Student: The target is a WH2 domain-containing protein from Agaricomycetes, with this sequence: MPSKLAFLQALIIELGLYTSMPSLPNSLRAAKAVLKSQVFLNVRDYLAVRQQGVDALREVMHPSRSALMREIRGGKKAPRKTVKDRGLDVLLVTCYR

The starting binder is: SRAVREAFFAKHPFLRSLYEKYHGSKELKKLRKAYRKSGGDMLEVVAEFLDKNPNSKKAQQIALVFAAIRQIERRAAKLRAARGDDDDDDQ

A model of the two together, with the target as the first chain:
Amino acid sequence: MPSKLAFLQALIIELGLYTSMPSLPNSLRAAKAVLKSQVFLNVRDYLAVRQQGVDALREVMHPSRSALMREIRGGKKAPRKTVKDRGLDVLLVTCYR
Amino acid sequence: SRAVREAFFAKHPFLRSLYEKYHGSKELKKLRKAYRKSGGDMLEVVAEFLDKNPNSKKAQQIALVFAAIRQIERRAAKLRAARGDDDDDDQ
């Protein structure tokens, strides 16, 4: 649990989200809420682009959850096992209400 | 990259305080080495480090410093590429 929070905080820093908030979220629930509410990023794109930096990551982000869901429904997605193995399941969207 | 670092930390004073505490530490040097060996996969390096040091507040703080350093260095590299605008960006 404690190391998972630091992992998500590091992800928040990597995605450049820290620049838009007064402090890092200090609980796992708060960190997940930030990522789920502010980041609409296909894990496949994250894995392809992550080494190029935050500006490249921002360029592949979607403006909304709906836009990301349309791309995933179109077939562009990382395998669920890969997502979970890398701890990136916080970025997954549900495809139903 | 000193100017880029100072600009970054002016906006993020908590991360500055952690950086000042841990820069030059053996743990950070180890993380930087692992980062180079991984081909630049910051989050995987952090994950492995945190797994090896569960429940260590020091390790958690160092992981955040490492993430900040990565952001600073990537921004510095981008600025060098844009400012130089030399042939290493040509298609």

Tutor: All the structures and binding effects we discuss are computed predictions, not measurements.

Student: What do L50E and Q71N do together in the binder?

Tutor: They are predicted to diminish binding greatly, so the starting binder remains the incumbent. Leu50 lies against the target's Ser3, Ala6 and Phe7, whereas glutamate trades some of that contact for hydrogen bonds to the nearby backbone. Gln71 hydrogen-bonds to the backbone of target Ile13 and Glu14, but the shorter asparagine reaches only Ile13. Either substitution could be responsible.

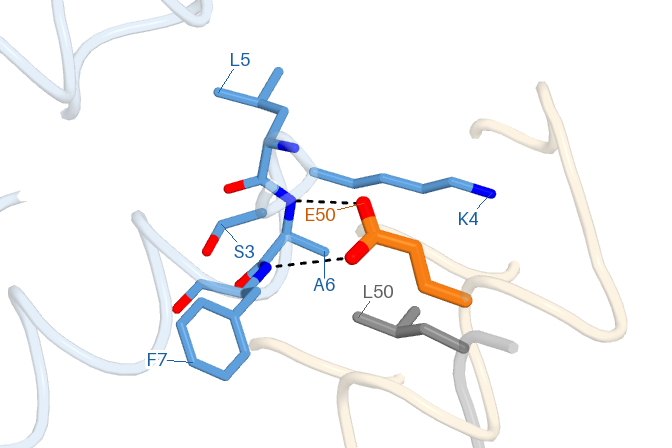
L50E beside target Ser3 to Phe7, with the old side chain gray, the new one orange and target residues blue. Only one of the repeated predictions is pictured each time, with dashes for its possible hydrogen bonds; the text follows the consensus of the predictions, so the two can differ.

Student: What about Q71E alone?

Tutor: The modelled interaction gets much weaker. Glu71 loses the bonds to target Ile13 and Glu14 and finds no steady partner. Unlike an amide, a carboxylate cannot donate hydrogen bonds to backbone carbonyls, and that uncompensated loss probably matters here.

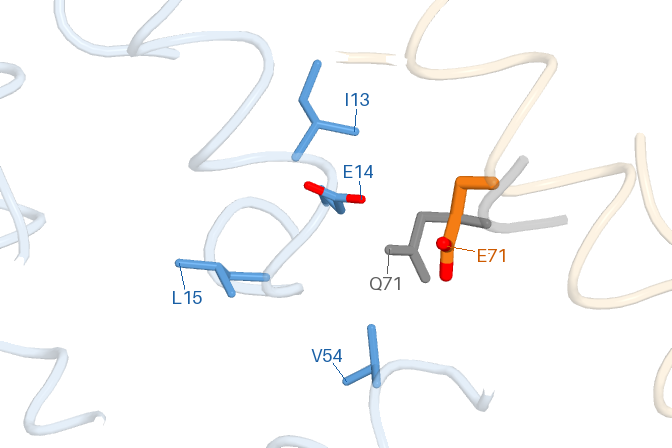
Q71E with target Ile13, Glu14, Leu15 and Val54.

Student: How does L43H fare?

Tutor: This design is predicted to bind worse. Leu43 nestles among the target's Phe7, Ala10 and Leu11. Histidine keeps only Phe7 of these and adds target Leu88, while the binder shifts and its Asp41 loses a salt bridge to target Arg50. A polar ring seems ill suited to this hydrophobic patch.

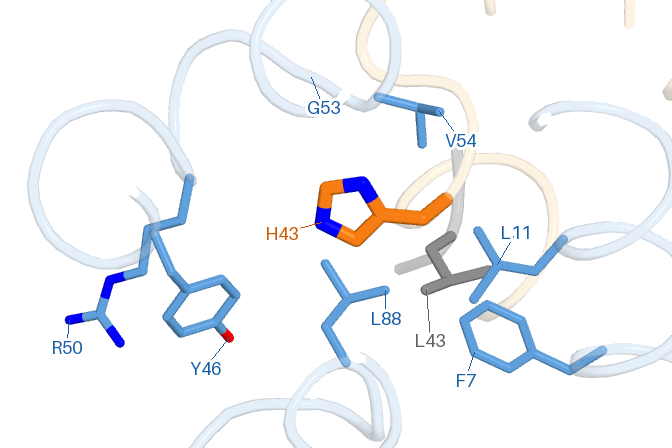
L43H with target residues including Phe7, Leu11, Arg50 and Leu88.

Student: And R32K with Q71E?

Tutor: The pair is expected to reduce affinity sharply. Binder position 32 has no lasting target contact with either side chain. Glu71 now forms a salt bridge with target Arg58, which apparently cannot replace glutamine's hold on target Ile13 and Glu14.

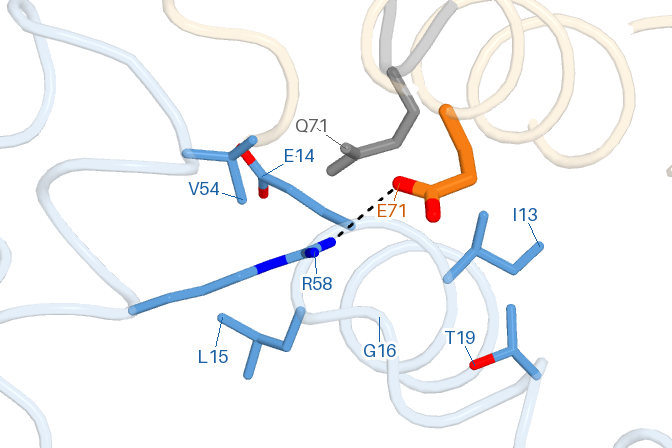
Q71E with target residues including Ile13, Glu14 and Arg58.

Student: What happens with F14R and L15F?

Tutor: They are predicted to boost binding, and this design becomes the incumbent. Binder Phe15 keeps leucine's contact with target Ile13 and exchanges target Tyr18 for Leu24. Binder Phe14 only grazes Tyr18, and its replacement has no steady partner. The larger ring at 15 may fit the hydrophobic surface better, but neither substitution can be credited alone.

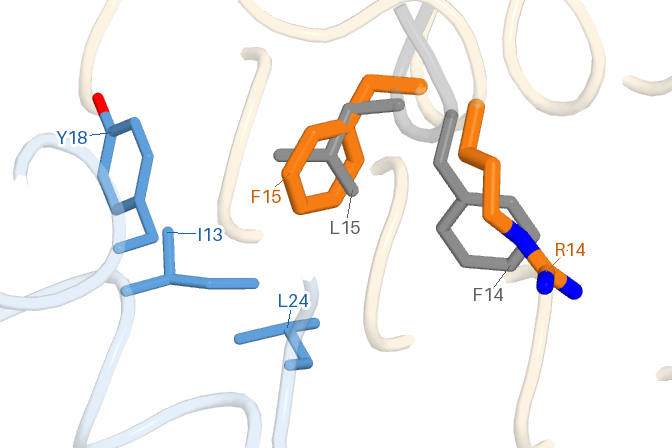
L15F and F14R with target Ile13, Tyr18 and Leu24.

Student: Suppose we add H12Y and L43W?

Tutor: That design is predicted to bind more weakly and is set aside. Binder Tyr12 retains histidine's contact with target Tyr18 and adds Thr19. Binder Trp43 loses target Ala10 while reaching Tyr46 and Leu88. Tryptophan may be too bulky for leucine's place, although the two effects cannot be separated.

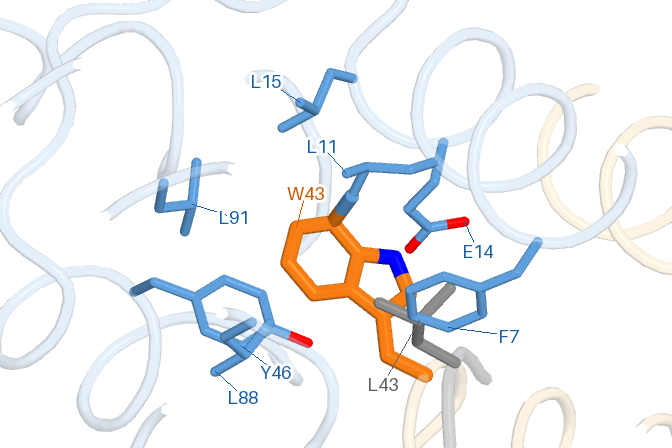
L43W with target residues including Phe7, Leu11, Tyr46 and Leu88.

Student: How about F8M with Q71E?

Tutor: The modelled interaction gets weaker. Binder Met8 touches target Tyr18, as phenylalanine does. Glu71 also rests against that tyrosine, but gives up the backbone bonds to target Ile13 and Glu14. That exchange is a plausible cost, though methionine may contribute.

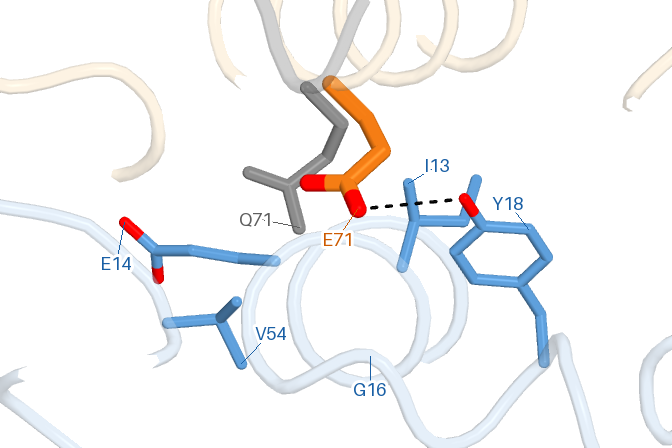
Q71E with target residues including Ile13, Glu14 and Tyr18.

Student: What does Q71H do?

Tutor: It is predicted to diminish binding substantially. Histidine merely brushes the target's Ile13, Gly16 and Thr19. It can donate hydrogen bonds, but its rigid ring apparently cannot reproduce glutamine's, and a new salt bridge from binder Arg74 to target Glu14 does not make up the difference.

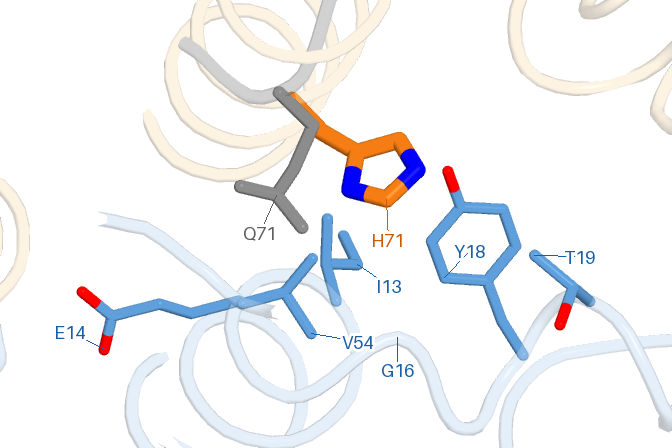
Q71H with target residues including Ile13, Glu14, Gly16 and Thr19.

Student: And N53Q?

Tutor: Predicted binding is about the same, so the incumbent stays. Neither amide engages the target steadily from this binder loop, which probably explains why the extra length matters little.

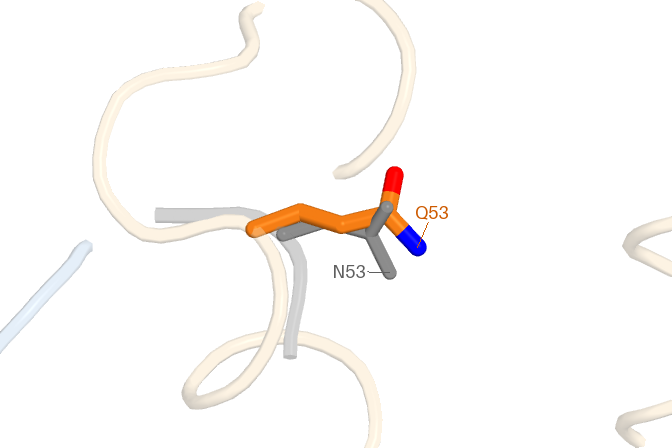
N53Q, with no target residue near enough to draw.

Student: What comes of F8L?

Tutor: Expected affinity hardly changes, and the substitution is not kept. In the binder's first helix, leucine loses Phe8's contact with target Tyr18. Binder Phe15 picks up that tyrosine, perhaps compensating.

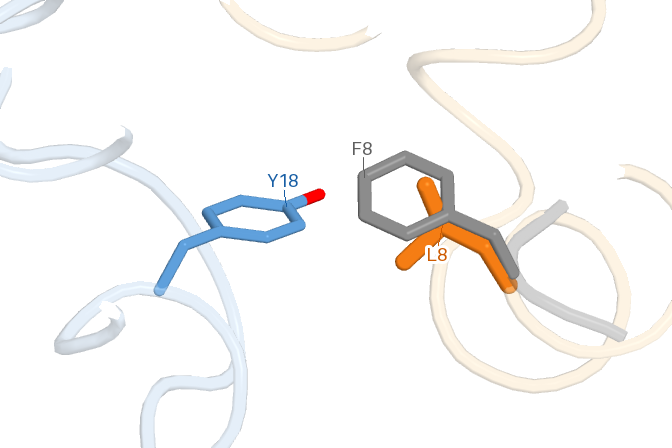
F8L with target Tyr18.

Student: What about a charge there, with F8E?

Tutor: Again the modelled interaction is essentially unchanged, and Phe8 stays. Glutamate has no steady target partner, and binder Phe15 once more meets target Tyr18. The ring at position 8 appears dispensable.

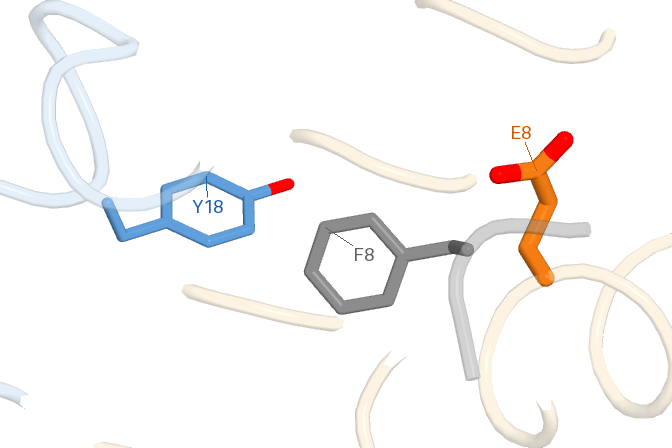
F8E with target Tyr18.

Student: How do F15L and L43Y fare together?

Tutor: This design is predicted to bind far worse. Binder Leu15 returns from target Leu24 to Tyr18. Binder Tyr43 loses target Ala10 and reaches Leu88, just as histidine and tryptophan do, and binder Gln71 loses its bond to target Glu14. Rings at 43 seem to fit poorly, but undoing L15F may also cost something.

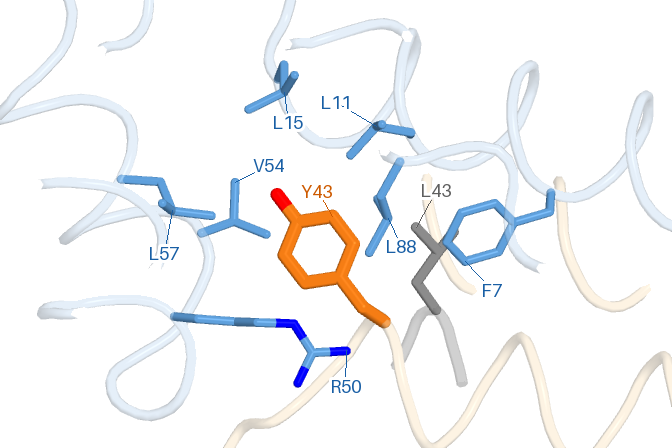
L43Y with target residues including Phe7, Leu11 and Leu88.

Student: What is the effect of E6D?

Tutor: It leaves predicted binding much as it is and is not carried forward. The substitution preserves the charge at a position in the binder's first helix where neither side chain has a steady target contact.

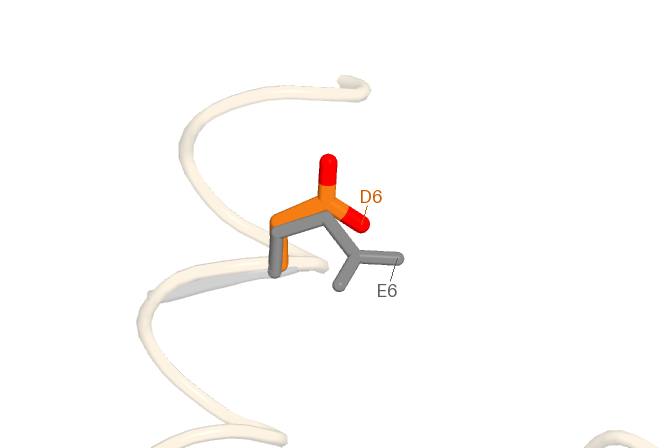
E6D, with no target residue near enough to draw.

Student: And Q71E alone, on the present incumbent?

Tutor: Here it is expected to enhance affinity, giving a new incumbent. Glu71 gives up target Ile13 and Glu14 and sits near the like-charged target Asp55, so its own contacts do not explain the gain. However, the binder shifts, and its Arg14 now hydrogen-bonds to the backbone of target Tyr18 and Met21.

Those bonds may repay the loss. The first two Q71E designs lack Arg14, while the one with F8M has it but shows no such shift. The substitution's effect seems to depend on the surrounding sequence and how the binder settles.

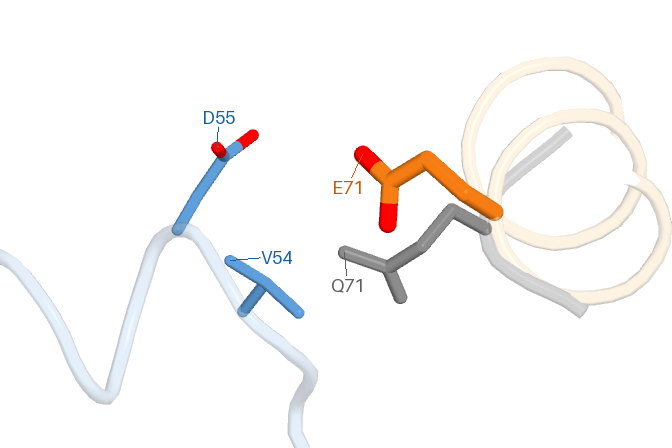
Q71E with target Val54 and Asp55, the old binder overlaid on the new pose.

Student: What does A47Y do from there?

Tutor: The modelled interaction gets far weaker. Binder Ala47 touches target Pro2, while tyrosine also reaches Met1, Phe7, Arg86 and Gly87. The binder moves, and its Arg14 loses those backbone bonds. The large ring probably pushes it out of position, so more local contact need not help the whole interface.

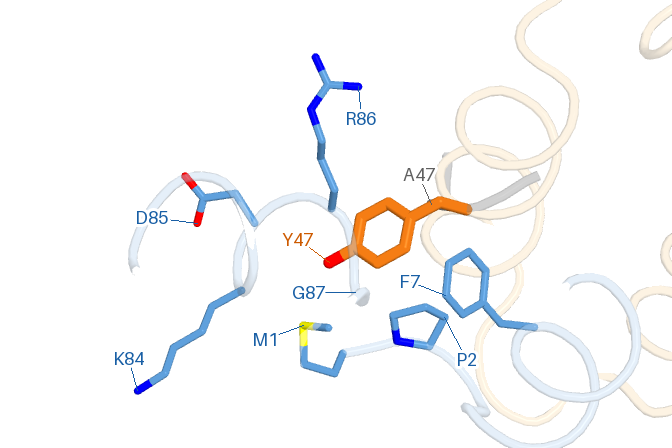
A47Y with target residues including Met1, Pro2, Phe7 and Arg86, the old binder overlaid on the new pose.

Student: How about L64Q?

Tutor: This design is predicted to bind more tightly and becomes the incumbent. Binder Leu64 touches target Ile13 and Tyr18, and glutamine keeps only Tyr18. Meanwhile, the backbone at binder Ala67 and Ala68 gains hydrogen bonds to that tyrosine, and binder Arg14 meets target Pro22. A more polar neighbour may help the tyrosine settle against the binder's helix.

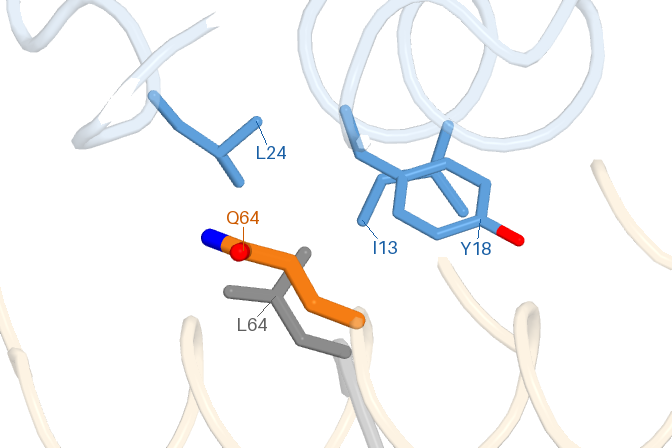
L64Q with target Ile13, Tyr18 and Leu24.

Student: And M42L with Q60P?

Tutor: Predicted affinity stays about level, so neither is kept. Binder Leu42 lies against target Glu14, as methionine does. Binder Pro60 retains contact with target Leu24 but lacks glutamine's hydrogen bond to target Asn26. Either that bond contributes little or other changes offset it.

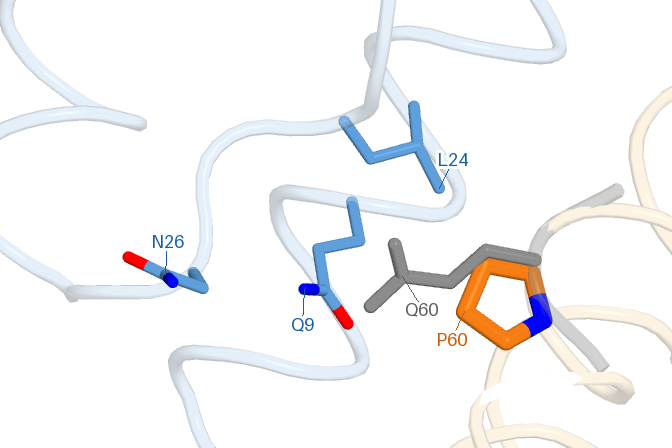
Q60P with target Gln9, Leu24 and Asn26.

Student: Which design is best overall?

Tutor: The one carrying F14R, L15F, L64Q and Q71E is predicted to bind far better than the start, with a confidently modelled interface. Its sequence is: SRAVREAFFAKHPRFRSLYEKYHGSKELKKLRKAYRKSGGDMLEVVAEFLDKNPNSKKAQQIAQVFAAIREIERRAAKLRAARGDDDDDDQ

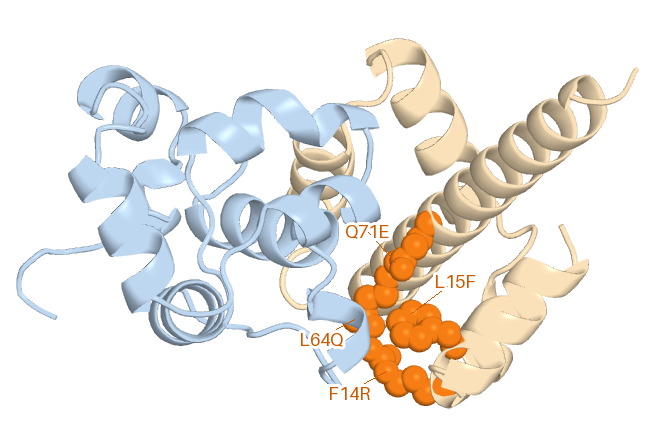
The final complex, with the target pale blue, the binder pale orange and side chains that differ from the start as orange spheres.

Student: So what does this target want from a binder?

Tutor: The predictions favor leucine at binder position 43, against the target's Phe7, Ala10 and Leu11, and a small residue at 47 beside target Pro2. Around target Tyr18, they favor the binder's Arg14 and Phe15 as a pair, supplying backbone hydrogen bonds and aromatic contact, along with a polar Gln64.

Binder position 71 depends on context. In the original pose, the predictions favor glutamine bonded to the target backbone. With Arg14 engaged in the shifted pose, they favor glutamate, which in the final design hydrogen-bonds to target Tyr18 and pairs with target Arg58. Salt bridges from binder Asp41 and Arg75 to target Arg50 and Asp55 also appear, though no substitution tests them.

Binder positions 6, 8 and 53 seem tolerant of the single substitutions tried. The predictions argue against rings at 43, a bulky ring at 47, and giving up the backbone bonds at 71 without gaining another anchor.